# Designing a minibinder for a Pseudomonas DUF6794 protein

The target is a DUF6794 domain-containing protein from Pseudomonas.

Target sequence: MQDPAIPDTERWPTTVEAAVEQLLAMLSEESKSTVREMPEEELIHCHYGLGMAIRNEFGLWKGNEKLLKAACPAGGHPDDASMAIIRALWVWLRSKQVIEGVYQTLH

Starting binder sequence: SKTKIDLIFLRELPDGTKLYRLSVNGDVFLPAVTLNKEKGTADVVLIDPNGDAYRMTIETKAPHKSTPAEKLSKEETAKNRALHEQR

Structure prediction before any mutation:
Amino acid sequence: MQDPAIPDTERWPTTVEAAVEQLLAMLSEESKSTVREMPEEELIHCHYGLGMAIRNEFGLWKGNEKLLKAACPAGGHPDDASMAIIRALWVWLRSKQVIEGVYQTLH
Amino acid sequence: SKTKIDLIFLRELPDGTKLYRLSVNGDVFLPAVTLNKEKGTADVVLIDPNGDAYRMTIETKAPHKSTPAEKLSKEETAKNRALHEQR
């Protein structure tokens, strides 16, 4: 008996938080600044850029159902999952900026 | 190894269209995005790494449905490339 092909679940993130961590490792500092500075209503600008990379790199079209469910608990499409992950990344980038500003204010 | 992504905001046109440069492992894409707040959509012209331009529309709220990509003529492609190459 031969083992079936092992799915790429070990490489793909299965939570939104893990997806954000991987994205932070992929993005240049200039790209992080571009995303951080976007108003919320402009995050859709990332759909055919960063969103495309997320859908392809994280297996959203290839059976990463855990990440799909984590990003879209009510059931979702890879387009919706990638946009939810982008929003989580955006929140992370902006929250880090706020924390750093608070430290500077306290000193 | 790991995918490298560069997303750079280039400039905003007078009509509110925003131009970007996206690089994914050296493959360069040039999105131009225009929000239509009345329709709740974003109109996108994307130039791919081969220099071909495509037009599509995506809904800005979930579900983010998009239209099929429509390949632009050579003339319209050249106009869009010129927009990305100007100041």

Every structure and binding outcome here is a computational prediction, and none has been measured in the lab.

## 1. Glu59→Tyr

Problem: What does Glu59→Tyr do on the binder's fifth strand?

Solution: The candidate comes out about level with the start in the prediction, so Glu59 stays. Both glutamate and tyrosine only graze target Ile44, which suggests that this side chain has little say in the interface.

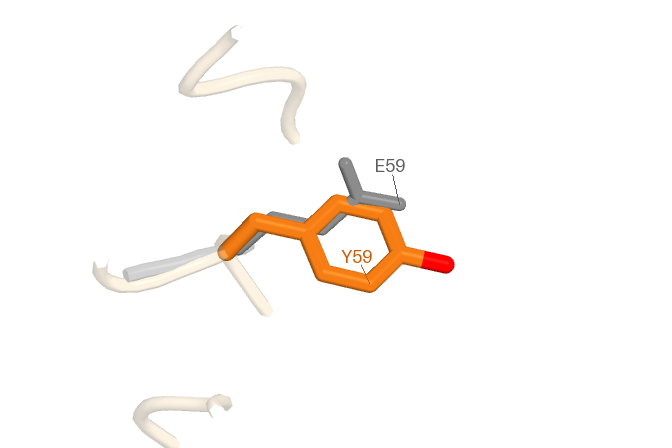
Glu59→Tyr, with the old side chain in gray and the new in orange; target residues, blue in these close-ups, are too distant to appear here. These views use one predicted model apiece and draw its polar contacts as dashes; the text follows the consensus of the predictions, so the two can differ.

## 2. Leu22→Thr

Problem: How does a smaller, more polar side chain on the second strand, Leu22→Thr, fare?

Solution: Predicted affinity falls sharply, and the mutation is dropped. Leu22 rests against target Gly49, whereas the threonine version cannot be placed reliably on the target. Glycine has no side chain and leaves a hollow in the surface, and the starting binder may depend on leucine to cover it.

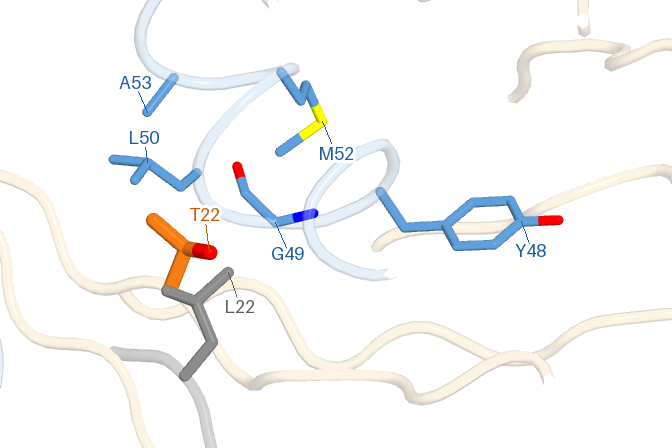
Leu22→Thr beside target Tyr48, Gly49, Leu50, Met52 and Ala53.

## 3. Lys2→Leu + Lys4→Phe + Met56→Ile + Ser66→Val

Problem: What comes of making the binder more hydrophobic with Lys2→Leu + Lys4→Phe + Met56→Ile + Ser66→Val?

Solution: The candidate ranks far lower than the start and is discarded. Neither lysine has much contact to lose, but Met56 leans on target Tyr48 and Ser66 hydrogen-bonds to it. Valine's side chain cannot make that bond. This is a plausible cost, though the binder's new position is uncertain and no single mutation can be blamed.

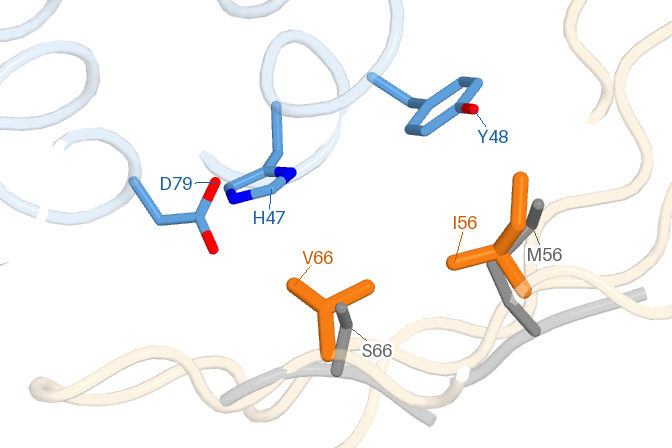
Ser66→Val and Met56→Ile with target His47, Tyr48 and Asp79.

## 4. Leu35→Lys

Problem: What happens when Leu35→Lys puts a positive charge on the third strand?

Solution: It is predicted to destabilize the complex severely, so Leu35 remains. Leucine lies against target His45, and with lysine no convincing bound arrangement emerges. Target Glu41 and Glu42 are nearby, but the chance to pair charges apparently does not make up for losing a branched, nonpolar side chain.

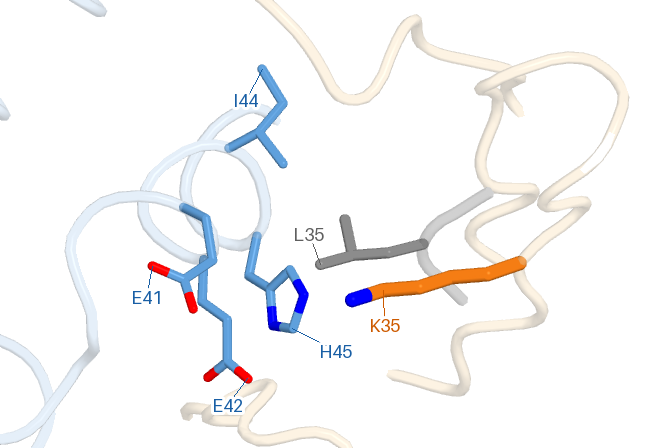
Leu35→Lys, laid onto the earlier design's pose, near target Glu41, Glu42, Ile44 and His45.

## 5. Leu22→Trp

Problem: What does a large aromatic ring on the second strand, Leu22→Trp, do?

Solution: Predicted affinity rises sharply, making this the best design so far. Where leucine meets only target Gly49, tryptophan spreads across Tyr48, Gly49, Met52 and Ala53 and hydrogen-bonds to the Tyr48 backbone. The small glycine and alanine probably leave room for its flat ring, which also offers an NH donor that leucine lacks.

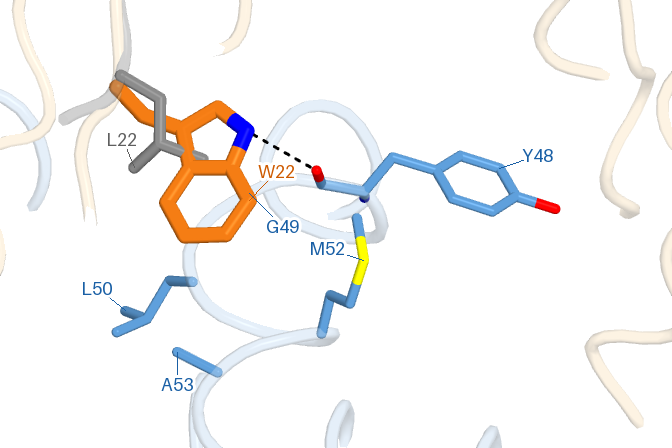
Leu22→Trp with target Tyr48, Gly49, Leu50, Met52 and Ala53.

## 6. Pro63→Ala

Problem: With Trp22 in place, how does the loop mutation Pro63→Ala compare?

Solution: It comes out behind in the prediction, and Pro63 is kept. Proline only brushes target Asp80, while alanine touches Asp79 and forms a backbone hydrogen bond with Asp80. Binder Lys37 also gains a salt bridge to target Glu41. However, binder His64 loses target Met83, and binder Ser66 loses its hydrogen bond to target Tyr48. Proline's rigidity may help position those loop neighbors.

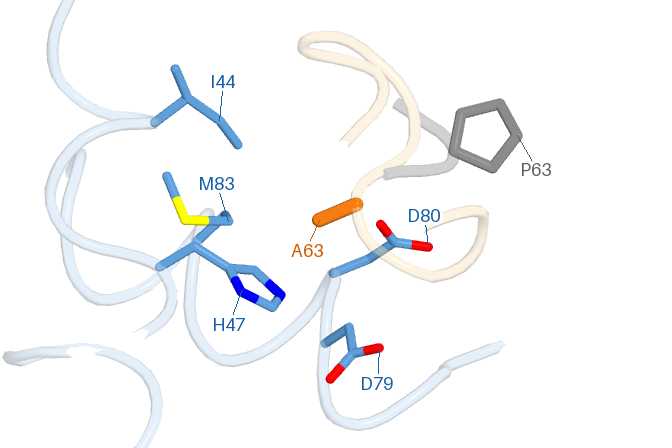
Pro63→Ala, with the old binder laid onto the new pose, near target Asp79, Asp80 and Met83.

## 7. Ile5→Met

Problem: What is the effect of a longer, more flexible side chain on the first strand, Ile5→Met?

Solution: The candidate ranks lower than the best design so far, so Ile5 stays. Methionine keeps the backbone pairing with target Met26 and Ser28 and reaches Ala53, but gives up contact with Leu50 and a backbone hydrogen bond to Ser31. Binder Trp22 also stops resting on target Tyr48. Isoleucine, whose branched shape suits strands, may hold this edge more steadily.

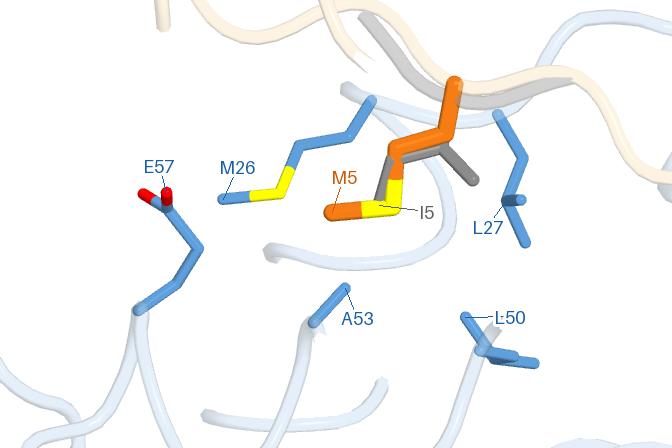
Ile5→Met among target Met26, Leu27, Leu50, Ala53 and Glu57.

## 8. Leu7→Phe

Problem: Farther along that strand, what follows from Leu7→Phe?

Solution: The mutation is predicted to stabilize the complex and is carried forward. Phenylalanine keeps leucine's backbone hydrogen bonds to target Ser31 and Thr34, and extends its reach from Thr34 to Met38, Cys46 and Gly49. Binder Asp6 and Phe9 gain hydrogen bonds to target Ser31 and Thr34, respectively, although binder Ile5 loses some of its hold. The ring seems to fill space between target helices that leucine leaves open.

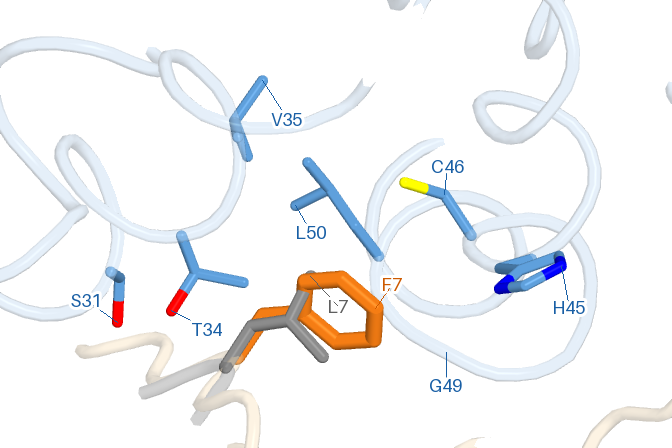
Leu7→Phe with target Ser31, Thr34, Cys46, Gly49 and Leu50.

## 9. His64→Tyr

Problem: How does the design respond to exchanging one ring for another in a loop, His64→Tyr?

Solution: Predicted affinity falls steeply, and the candidate is set aside. Histidine sits against target Ile44, Asp80 and Met83, with a backbone hydrogen bond to Asp80. Tyrosine touches the same residues and Asp79 too, but the bond disappears. In this version of the binder, the larger ring may shift the loop, though the contacts hardly explain so large a drop.

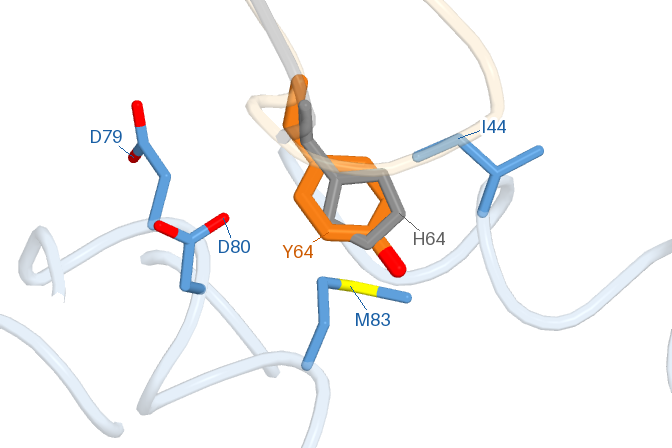
His64→Tyr beside target Ile44, Asp79, Asp80 and Met83.

## 10. Phe7→Arg + Val24→Asn + Leu46→Tyr + Glu59→Lys

Problem: Where does Phe7→Arg + Val24→Asn + Leu46→Tyr + Glu59→Lys, spread over four strands, land?

Solution: It comes out far behind in the prediction and is dropped. Binder Val24, Leu46 and Glu59 only skim the target, whereas Phe7 nestles among target Thr34, Met38, Cys46 and Gly49. A charged arginine in that largely nonpolar spot is a likely culprit, but the mutations arrive together and yield no trustworthy complex to inspect.

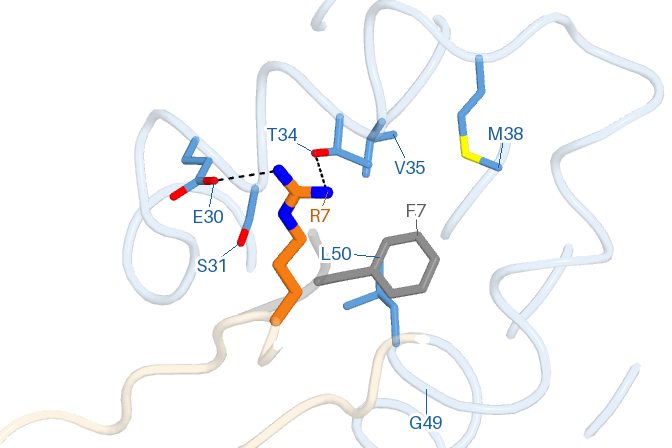
Phe7→Arg near target Ser31, Thr34, Met38, Gly49 and Leu50.

## 11. Pro31→Gln

Problem: What does Pro31→Gln change on the third strand?

Solution: The candidate ranks higher and becomes the best design so far. Proline scarcely reaches target Tyr48, while glutamine hydrogen-bonds to the backbone of target His45. Binder Ile5 regains target Leu50 and binder Leu46 meets target Tyr48, while losses include the hydrogen bond from binder Trp22. The gain could reflect the new polar contact, a more regular strand without proline, or both.

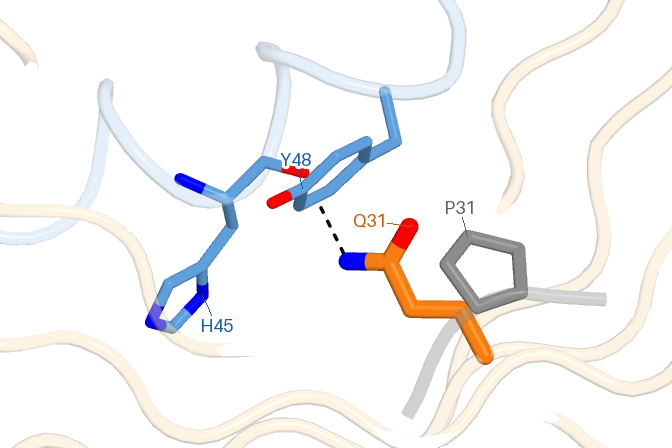
Pro31→Gln next to target His45 and Tyr48.

## 12. Ile58→Val

Problem: Does removing one carbon on the fifth strand, Ile58→Val, matter?

Solution: Predicted affinity is essentially unchanged, and Ile58 is retained. Valine still touches target Ile44 and His47 and adds Tyr48, while binder Leu46 loses its contact with that tyrosine. A few other contacts appear nearby without improving the outcome. Either branched, nonpolar side chain seems to suit this patch.

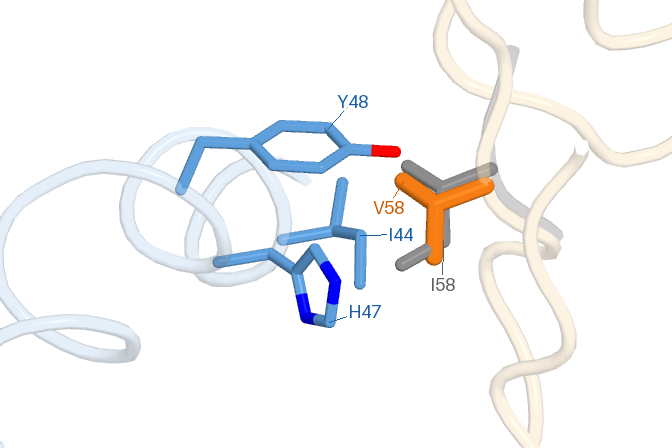
Ile58→Val with target Ile44, His47 and Tyr48.

## 13. Trp22→Thr + Asp27→Val + Phe29→Trp + His64→Tyr

Problem: What is the combined effect of Trp22→Thr + Asp27→Val + Phe29→Trp + His64→Tyr?

Solution: The candidate comes out ahead in the prediction, and all four mutations are carried forward. Thr22 keeps only target Gly49, giving up Tyr48 and Met52. On the third strand, Trp29 now reaches Met52, where Phe29 had no lasting contact, and position 27 stays off the interface. Tyr64 retains target Ile44, Asp80 and Met83 without the backbone hydrogen bond. Binder Phe7 settles onto target Gly49 and Leu50, while binder Gln31 loses its hydrogen bond.

Thr22 and Tyr64 each fare badly as single mutations in earlier designs, so context matters. Trp29 may take over some of the covering role of position 22, but no candidate isolates that effect.

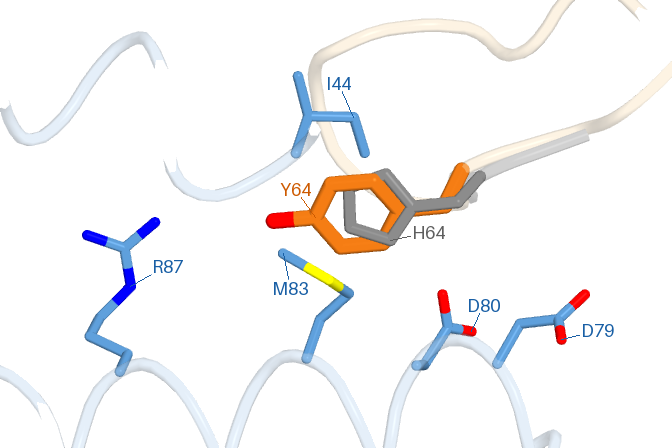
His64→Tyr with target Ile44, Asp79, Asp80, Met83 and Arg87.

## 14. Gln31→Met

Problem: How does Gln31→Met, a nonpolar replacement of similar length, compare?

Solution: It is predicted to destabilize the complex, so Gln31 stays. Glutamine now lies against target Tyr48 and Gly49, and methionine keeps only Tyr48. Binder Phe7 loses Gly49 as well. Since glutamine's hydrogen bond is already absent, poorer coverage of the target glycine is the likelier explanation.

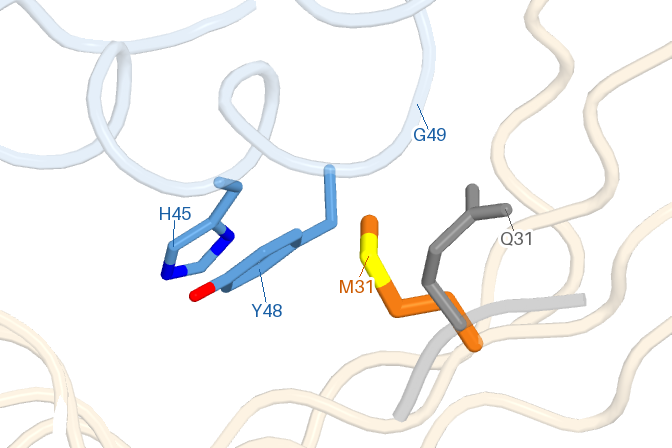
Gln31→Met beside target His45, Tyr48 and Gly49.

## 15. Ile8→Val + Gln31→Phe + Val33→Arg + Tyr64→Ile

Problem: What results from Ile8→Val + Gln31→Phe + Val33→Arg + Tyr64→Ile?

Solution: The candidate ranks much lower and is not kept. Val8 loses target Ser31, Phe31 keeps glutamine's partners, and Ile64 trades target Asp80 for His47. Arg33 adds a hydrogen bond to target His45, but binder Lys18 no longer rests against target Glu42 and His45. Arginine may crowd or repel that lysine, though any of the mutations could contribute.

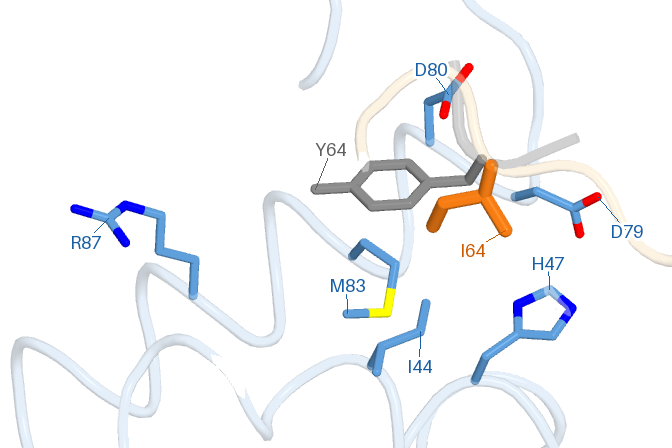
Tyr64→Ile near target Ile44, His47, Asp80 and Met83.

## 16. Phe7→Tyr

Problem: What does an added hydroxyl group, Phe7→Tyr, do?

Solution: The prediction is roughly a tie, and Phe7 remains. Tyrosine preserves phenylalanine's contacts, touches target Met38 and hydrogen-bonds to the backbone of target His45. The new bond may only repay the cost of taking the hydroxyl out of water, leaving the ring as the main contributor.

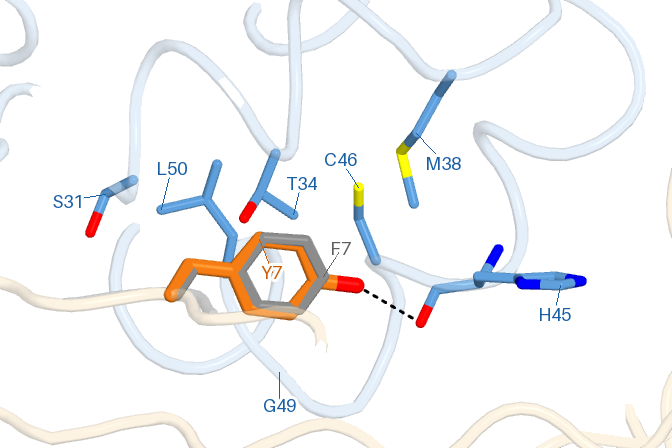
Phe7→Tyr among target Thr34, Met38, His45, Cys46, Gly49 and Leu50.

## 17. Asp6→Tyr + Phe7→Leu + Tyr20→Ile + Val24→Asn

Problem: How does Asp6→Tyr + Phe7→Leu + Tyr20→Ile + Val24→Asn, on the first two strands, fare?

Solution: Predicted affinity falls a long way, and the best design so far stands. In that design, Asp6 hydrogen-bonds to target Ser28 and Ser31, Phe7 fills the space by target Cys46, Tyr20 hydrogen-bonds to target His45, and Val24 touches target Glu57. The candidate has no well-defined position on the target. Replacing so many fitted side chains probably undermines this edge, but their shares cannot be separated.

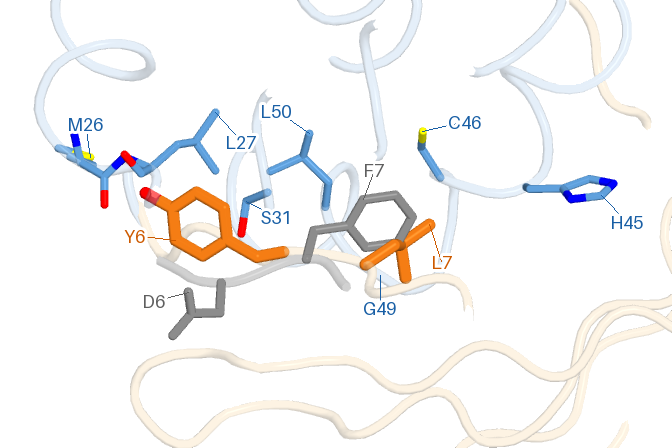
Phe7→Leu and Asp6→Tyr, laid onto the earlier design's pose, near target Leu27, Ser31, Cys46, Gly49 and Leu50.

## 18. Thr3→Tyr + Ile8→Glu + Thr22→Phe + Gln31→Met

Problem: What happens with Thr3→Tyr + Ile8→Glu + Thr22→Phe + Gln31→Met?

Solution: The set is predicted to destabilize the complex greatly and is discarded. Tyr3 adds a hydrogen bond to target Glu57, and Phe22 reaches beyond target Gly49 to Leu50 and Met52. However, Glu8 brings a negative charge close to target Glu30, binder Asp6 loses its bond to target Ser31, and binder Phe7 loses target Gly49. Charge repulsion may contribute, as may Met31, which ranks lower on its own.

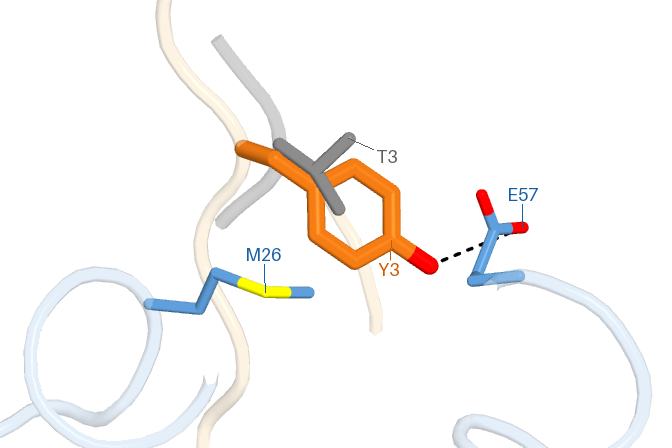
Thr3→Tyr beside target Met26 and Glu57.

## 19. Glu59→Arg

Problem: What does reversing a charge on the fifth strand, Glu59→Arg, do?

Solution: Predicted affinity holds about steady, so Glu59 stays. Arginine, like glutamate, makes only glancing contact with target Ile44. Binder Tyr64 gains a backbone hydrogen bond to target Asp80, and binder Ser66 settles against target Tyr48, with no clear benefit. As with tyrosine earlier, position 59 appears tolerant.

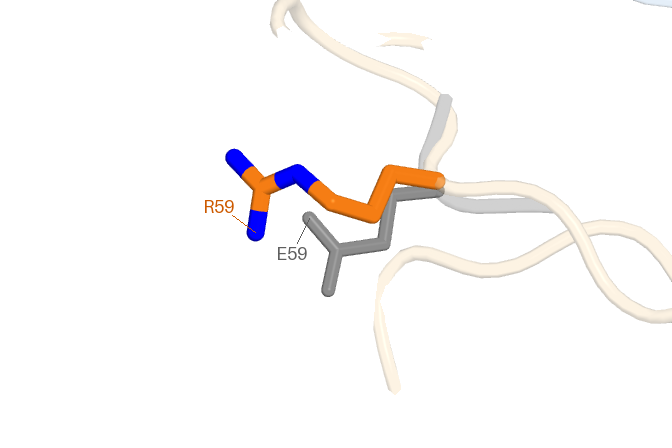
Glu59→Arg, with no target residue near enough to be drawn.

## The final design

The best design overall is candidate 13, which comes out far ahead of the start in the prediction and has a confidently modelled interface. Its net mutations are Leu7→Phe + Leu22→Thr + Asp27→Val + Phe29→Trp + Pro31→Gln + His64→Tyr.

Final binder sequence: SKTKIDFIFLRELPDGTKLYRTSVNGVVWLQAVTLNKEKGTADVVLIDPNGDAYRMTIETKAPYKSTPAEKLSKEETAKNRALHEQR

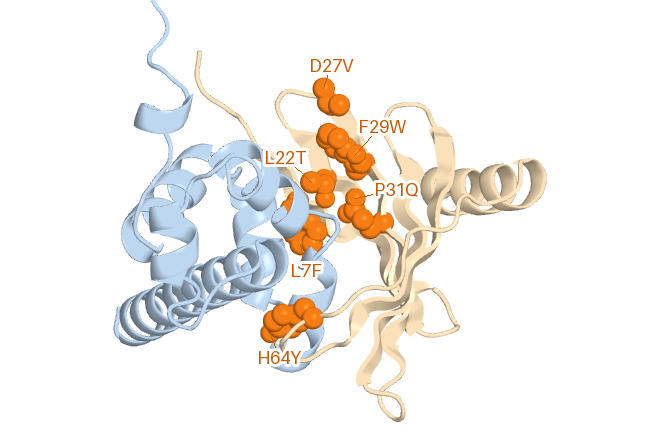
The final complex, with the target in pale blue, the binder in pale orange and side chains that differ from the start as orange spheres.

## What this target wants from a binder

The predictions favor covering the surface around target Gly49. An aromatic ring at binder position 7, either phenylalanine or tyrosine, fits beside target Cys46 and Leu50. The higher-ranking designs also place a tryptophan against target Met52, from position 22 or, as part of a combination, from position 29. At binder position 31, glutamine is preferred to proline or methionine.

Around that center, the modelled interface uses binder Ile5 to pair with the backbone of target Met26, and Asp6 to hydrogen-bond with target Ser28 and Ser31. Binder Lys18 forms a salt bridge with target Glu42, while binder Tyr20, Val33 and Leu35 surround target His45. Nonpolar side chains at binder positions 44, 56 and 58 cover target Ile44, His47 and Tyr48, and a ring at position 64 lies by target Asp80 and Met83.

The predictions argue against lysine at binder position 35, methionine at 5 and alanine in place of Pro63. Arginine at 7 or 33 and glutamate at 8 are also suspect, though each appears only alongside other mutations. Thr22 and Tyr64 are favored only within the final combination, so neither is a safe choice to copy alone.